# Swaps in a minibinder against a Castellaniella blue copper protein

The target was a blue (type 1) copper domain-containing protein from Castellaniella sp.

Target sequence: MKIAQHEDVGALFSVSTSVGGPGSVDQGQKSTAILNLTPGQYVVICIVPGADDMPHYKMGMLAPLTVSQATQEGKPPAASVTVDLVDFSFTNLPRQVKAGKHVWKVVDTGKQLHEIILNRIAPGMSFAQIEKILTAAPPDSTSPHAGPPPFVGMAGIAPLNPGETNWAVLDLKPGDYFAICFVPDIKTGKPHFELGMIMPFTVKPGKA

Starting binder sequence: MRRSREAEAAAYVFRLRNAALDAARARDGELLLAPDADGGIVVVVIEQDPANPRRVRITVGPLTEEDRRRLRR

The two are predicted to dock like this:
Amino acid sequence: MKIAQHEDVGALFSVSTSVGGPGSVDQGQKSTAILNLTPGQYVVICIVPGADDMPHYKMGMLAPLTVSQATQEGKPPAASVTVDLVDFSFTNLPRQVKAGKHVWKVVDTGKQLHEIILNRIAPGMSFAQIEKILTAAPPDSTSPHAGPPPFVGMAGIAPLNPGETNWAVLDLKPGDYFAICFVPDIKTGKPHFELGMIMPFTVKPGKA
Amino acid sequence: MRRSREAEAAAYVFRLRNAALDAARARDGELLLAPDADGGIVVVVIEQDPANPRRVRITVGPLTEEDRRRLRR
């Protein structure tokens, strides 16, 4: 099998299995995932939207990754929360957590490809206002100068197939947040959040 | 932000089914670089534990000073 640099990245979805990675974040944000991969051949693809309004990602930014047999079994990362991605919800997502460093185990236990993208809601906005924005028709054009964003994608886990597990390494500031899945439903083509896969949570100040 | 599935940066990992790319053996961290919308640089850092090569840590984000040292500047 041969994969051309950037025009065949779409073909990867037809000849490969999605196993996660650090999820989509807005400019300036940093997302970290830990994966525990079965032995095999993998590719890691950097996804960055183009400079224009096209929904294309930058191609040719990929690296092969070979996972060999381990000589010793390591322990899985310790996690304070396990979130199950199901059709169409985030099971066991806590409604409140303390600020600071966390590791969340994220498991796709549903029947479809899922993701979990964590967004910090802008101060002064409510989740109800965010829901209205997400369900409203988009503006005729998106401008990079259209005022401050109502939320910032800041962490998460990239799409992964049923049975896959990742660990999101988080550093949460106090505030209001929501988790969301943008993956299109295989039956309807609607993004999973339109089927209910969106959930608010609060990060409370923690002890230093 | 209103357009679903549009993101500034991510790193997707895929398992290849029955074929290998021209893949090297497990190695120390690897960097991928891409320009962001403001002319800055997005970096993907891939760190694989030599003692447990199944454990892979991947970070996407803006270029850091630690990333610059990985590039041997």

All structures and binding effects described here were computed, not measured.

## F14V/P35L

The predicted effect of F14V/P35L was negative. Binder V14 kept the phenylalanine's contacts with target F13, S16, V43 and I45 but fell short of S18. Binder L35 reached target C46, V48 and M61, where proline had only grazed V48, while binder L32 lost target M61 and L62. Either change may have loosened the packing.

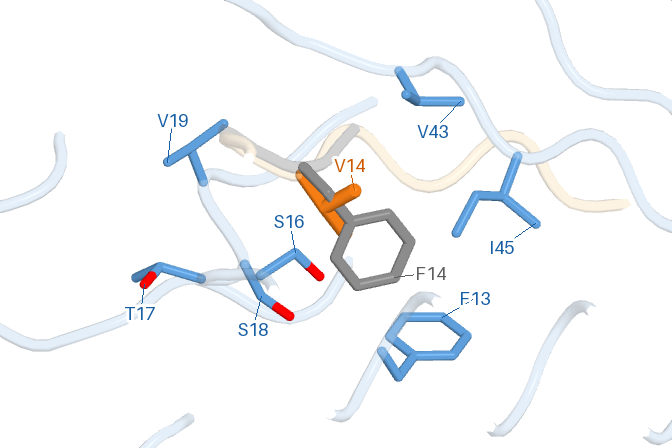
F14V, with the old side chain gray, the new one orange and target residues, including F13, S18, V43 and I45, blue. Throughout, dashed lines are the polar contacts of just the one model drawn; the text goes by what most predictions agree on, which may be fewer bonds.

## E8D/F14M/R17K

This mutant was predicted to be tolerated but was not kept. Binder M14 retained all the phenylalanine's contacts and added target T17, suggesting that a long hydrophobic chain could replace the ring. Binder D8 gained a hydrogen bond to the target Q27 backbone, while K17 lost arginine's bond to the target S16 backbone.

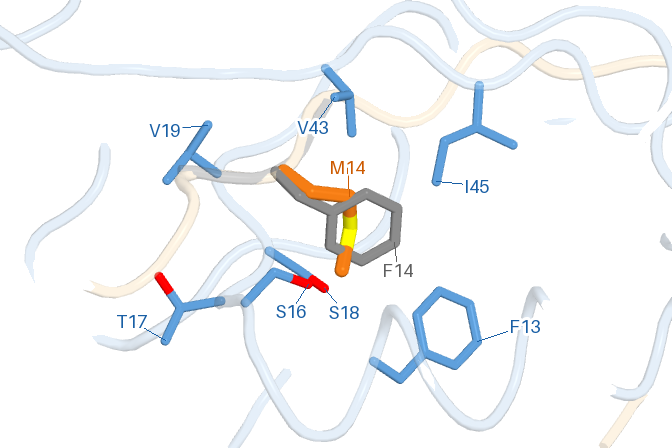
F14M beside target F13, S16, T17, S18, V43 and I45.

## E8D/G61K

E8D/G61K left predicted binding about the same. Binder E8 had contacted target V25, D26 and Q27, whereas D8 here merely sat near the like charge of D26. Binder K61 rested against target K30, which glycine had scarcely reached. Neither pairing offered complementary charges, and the current lead stood.

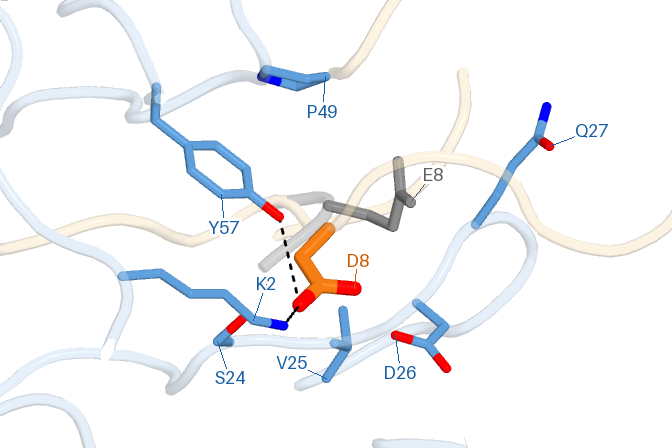
E8D near target V25, D26 and Q27.

## A51F/R57M

These swaps were predicted to be neutral and were dropped. Binder M57 lay against target T32 and I34 as arginine had, so this contact probably did not need a charge. The ring added at binder loop position 51 only brushed target T71 and Q72.

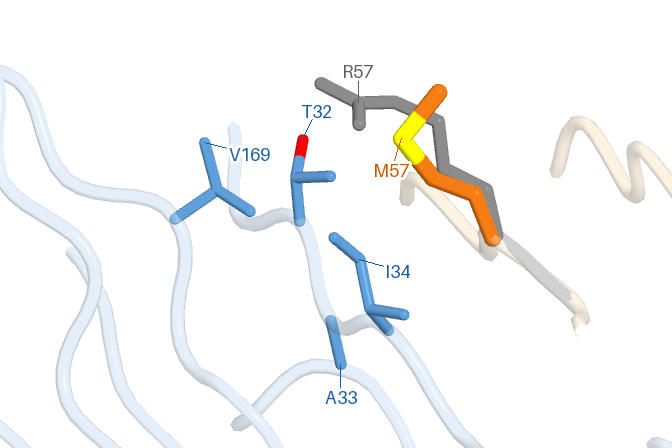
R57M beside target T32 and I34.

## A23R/P35L/I58R

A23R/P35L/I58R was predicted to be severely damaging, and the binder could not be placed reliably. Binder A23 and P35 had made little or no contact, but strand residue I58 had nestled against target P22, L35 and V44. A long, charged arginine in that hydrophobic site was a plausible cause, though the swaps were not separated.

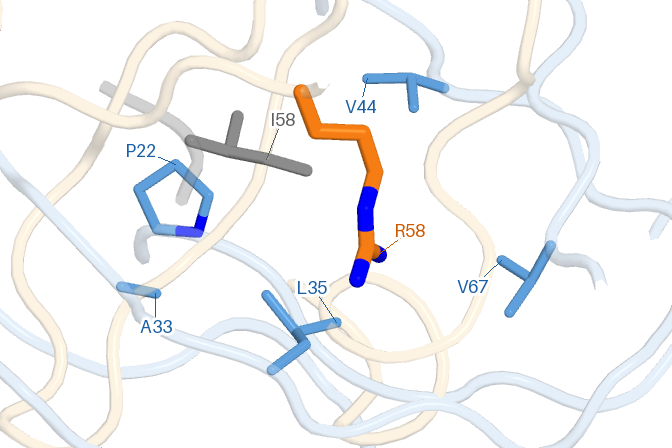
I58R, laid onto the earlier design's pose, with target P22, L35 and V44.

## L16E/I46N/R55K

This mutant was expected to be a weaker binder. Binder E16 preserved leucine's contacts with target Q41, but polar N46 lost isoleucine's contact with target V44, as did the unchanged binder I58. Binder K55 kept target K75 and P77 while giving up I34. Reduced hydrophobic packing may explain the result.

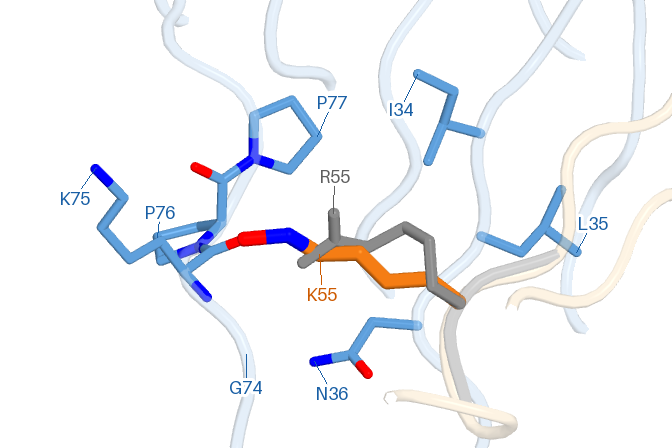
R55K near target I34, K75 and P77.

## R54E

R54E alone was predicted to impair binding. The binder's loop arginine had hydrogen-bonded to the target L37 backbone, packed against L37, V67 and A70, and formed a salt bridge with E73. Glutamate contacted only target G74. The shorter, oppositely charged chain probably suited neither the hydrophobic surface nor the nearby acid.

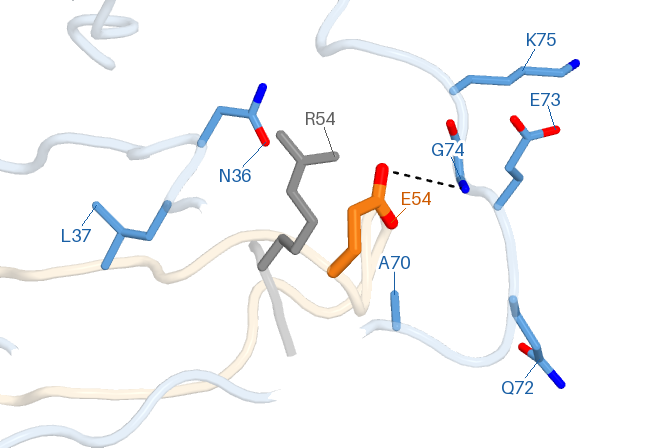
R54E with target L37, A70, E73 and G74.

## R17A/D36A

For R17A/D36A, the predicted effect was negative. Binder R17 had hydrogen-bonded to the backbone of target S14, V15 and S16, whereas A17 touched V43 instead. Binder position 36 lost its marginal contacts. The pose shifted, breaking backbone bonds from binder A9 and A10 to target V25 and I47, so the cost could not be assigned to one swap.

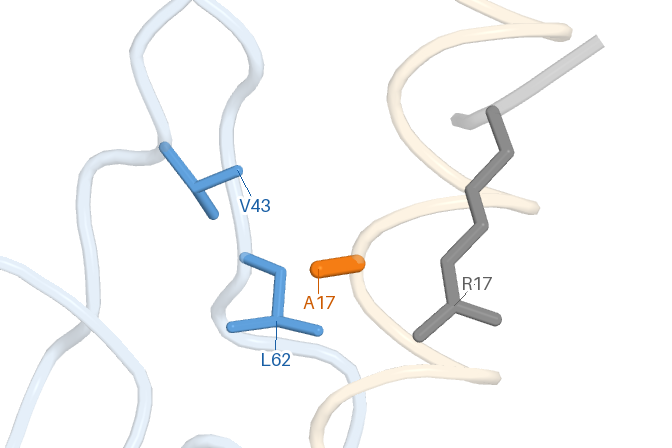
R17A, with the old binder laid onto the new pose, near target V43 and L62.

## A7G/Q48R

A7G/Q48R was predicted to improve binding and became the current lead. Binder R48 kept glutamine's hydrogen bond to the target T66 backbone and also packed against L65. Binder G7 largely gave up alanine's contact with target S24. Arginine's longer reach or glycine's flexibility in the loop could have been responsible.

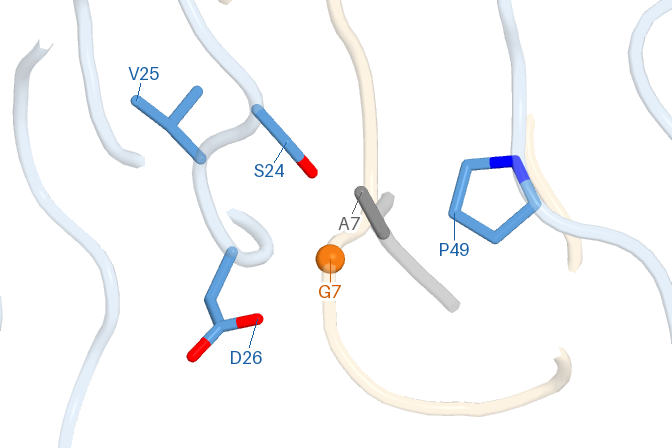
A7G beside target S24, V25, D26 and P49.

## R25D

The single swap R25D was predicted to be advantageous and was carried forward. Arginine in this binder loop had made no stable contact. Aspartate settled against target P64, L65 and T66 and hydrogen-bonded to both the side chain and backbone of T66, while binder A26 gained a backbone bond to target P64. A short hydrogen-bond acceptor apparently anchored the loop.

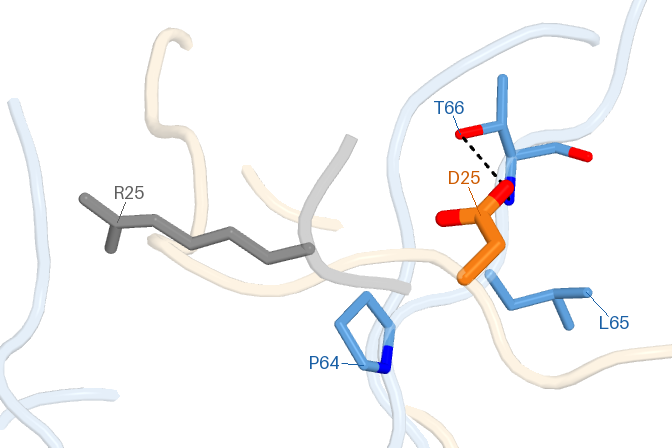
R25D, with the old binder laid onto the new pose, beside target P64, L65 and T66.

## S4F/A26P/I58V

This mutant was expected to be a stronger binder and replaced the current lead. Binder S4 had only grazed target D26, whereas F4 covered S24, I47, V48 and P49. Binder P26 traded a backbone bond for packing on target A63 and P64, and V58 kept target P22 but lost V44. The binder's first three residues also gained contacts with target Y57, S24 and H56. The ring's hydrophobic packing may have contributed, but no swap was tested alone.

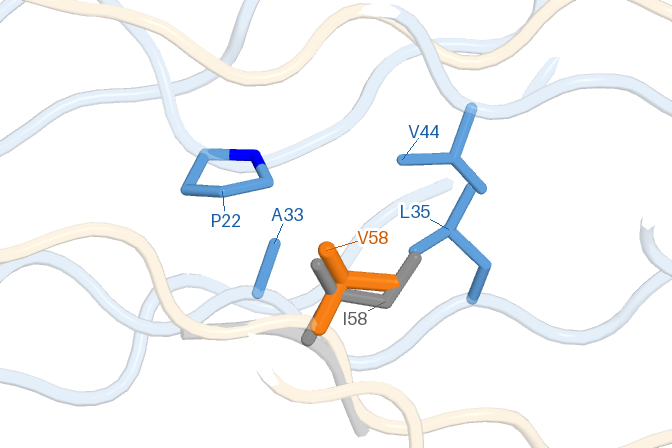
I58V with target P22, A33, L35 and V44.

## D22V/G61E

D22V/G61E was predicted to impair binding sharply. In the current lead, binder D22 lay against target K2 and formed a backbone bond with I3; valine did neither. Binder E61 touched target K30, much as the tolerated lysine had. This suggested that losing the aspartate mattered more, although a cost from E61 could not be excluded.

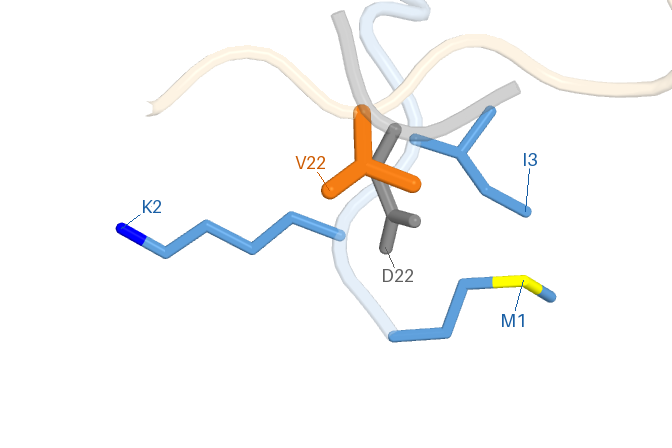
D22V near target M1, K2 and I3.

## R57V

R57V was predicted to be tolerated, without displacing the current lead. Valine kept target I34 and lost T32, and contacts at the binder's N-terminus rearranged. As with methionine earlier, this strand position seemed to need only modest nonpolar contact.

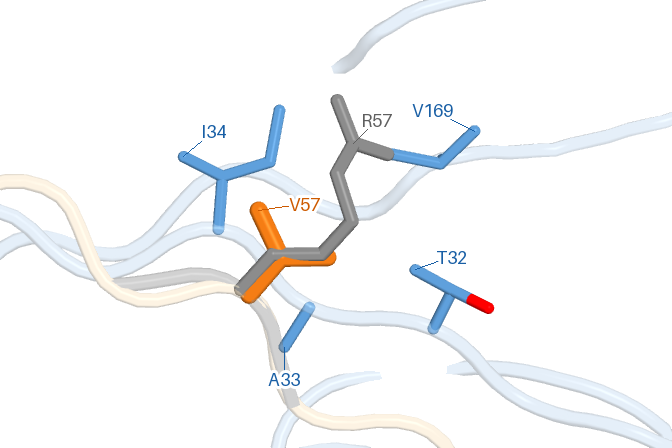
R57V beside target T32 and I34.

## D25S/L33F

D25S/L33F was predicted to be damaging. Binder S25 lost aspartate's packing on target L65 and T66 and both hydrogen bonds to T66. Binder position 33 stayed marginal near target M61 with either side chain. Together with R25D, this pointed to aspartate itself being useful, beyond the removal of arginine.

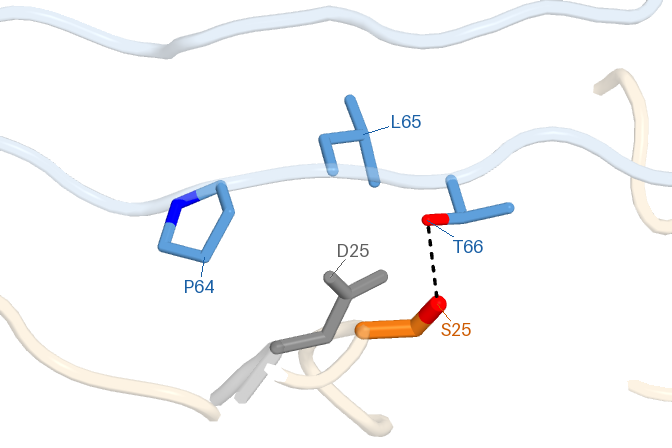
D25S with target P64, L65 and T66.

## R17A/D36L

Predicted binding was essentially unchanged by R17A/D36L, which was not retained. Binder L36 packed on target V48, as D36 now did. In the current lead, binder R17 contributed only a backbone bond to target V15, which alanine preserved. That may explain the contrast with R17A/D36A, although the accompanying swap also differed.

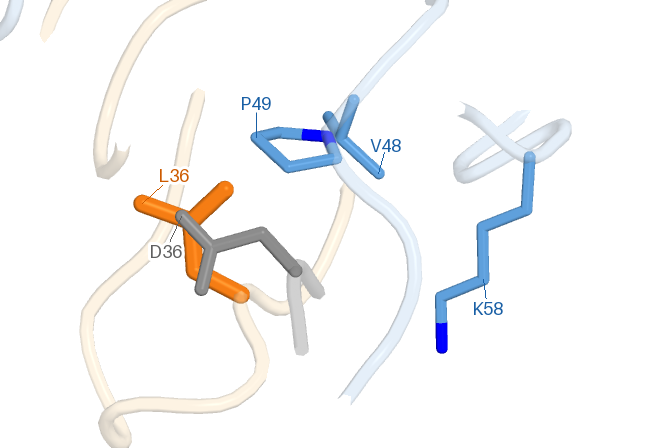
D36L near target V48, P49 and K58.

## R17Q

The predicted effect of R17Q was neutral, and the current lead remained. Binder Q17 made the same backbone bond to target V15, consistent with the side chain mattering little here.

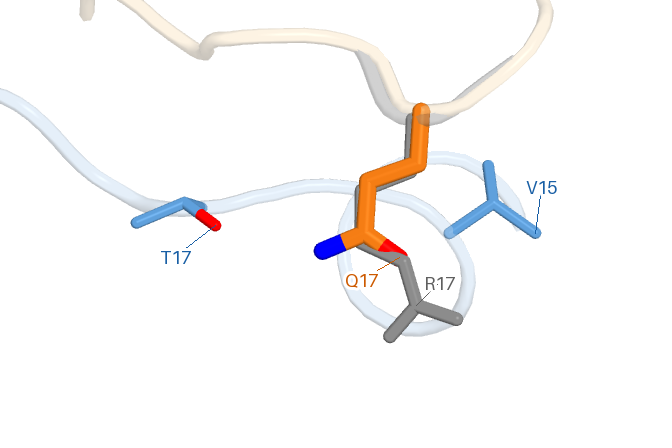
R17Q beside target V15 and T17.

## The resulting design and the target's preferences

The best design carried S4F/A7G/R25D/A26P/Q48R/I58V. It was expected to be a much stronger binder than the starting design, and its interface was modelled with confidence.

Final binder sequence: MRRFREGEAAAYVFRLRNAALDAADPRDGELLLAPDADGGIVVVVIERDPANPRRVRVTVGPLTEEDRRRLRR

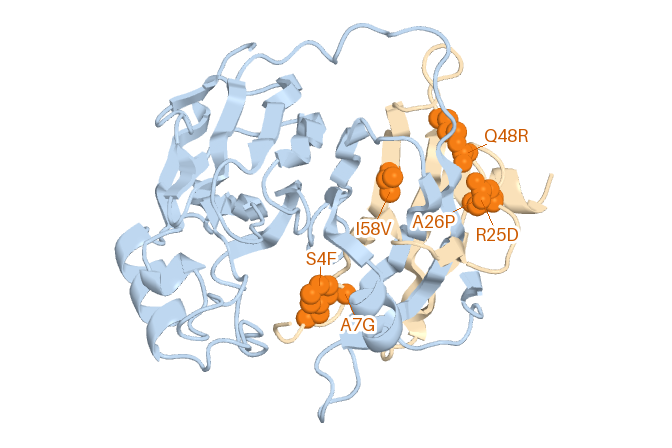
The final complex, with the target pale blue, the binder pale orange and side chains that differ from the start as orange spheres.

The predictions favored a binder built on backbone pairing. Binder residues 9–17 bonded to target segments V15–V25 and Q41–I47, and residues 54–60 paired along target S31–L37. Hydrophobic side chains filled the spaces between: binder Y12, V13 and F14 against target I47, V44 and I45, respectively, binder I46 against target V44, and binder V58 against target P22. Methionine appeared acceptable at binder position 14.

In the loops, the clearest predicted preferences were binder D25 for hydrogen bonding to target T66, and R54 rather than glutamate beside target L37 and A70. Binder D22 near target K2 also appeared worth keeping. Binder F4 on target I47–P49, P26 on target A63 and P64, G7 and R48 were favored only in combinations. Binder position 57 accepted varied side chains, as did 17 once only its backbone was engaged.

The predictions argued against reversing the charge at binder position 54. With less certainty, since these swaps came with others, they also disfavored replacing either loop aspartate, shrinking position 14 to valine, and putting polar or charged side chains at the hydrophobic positions 46 and 58.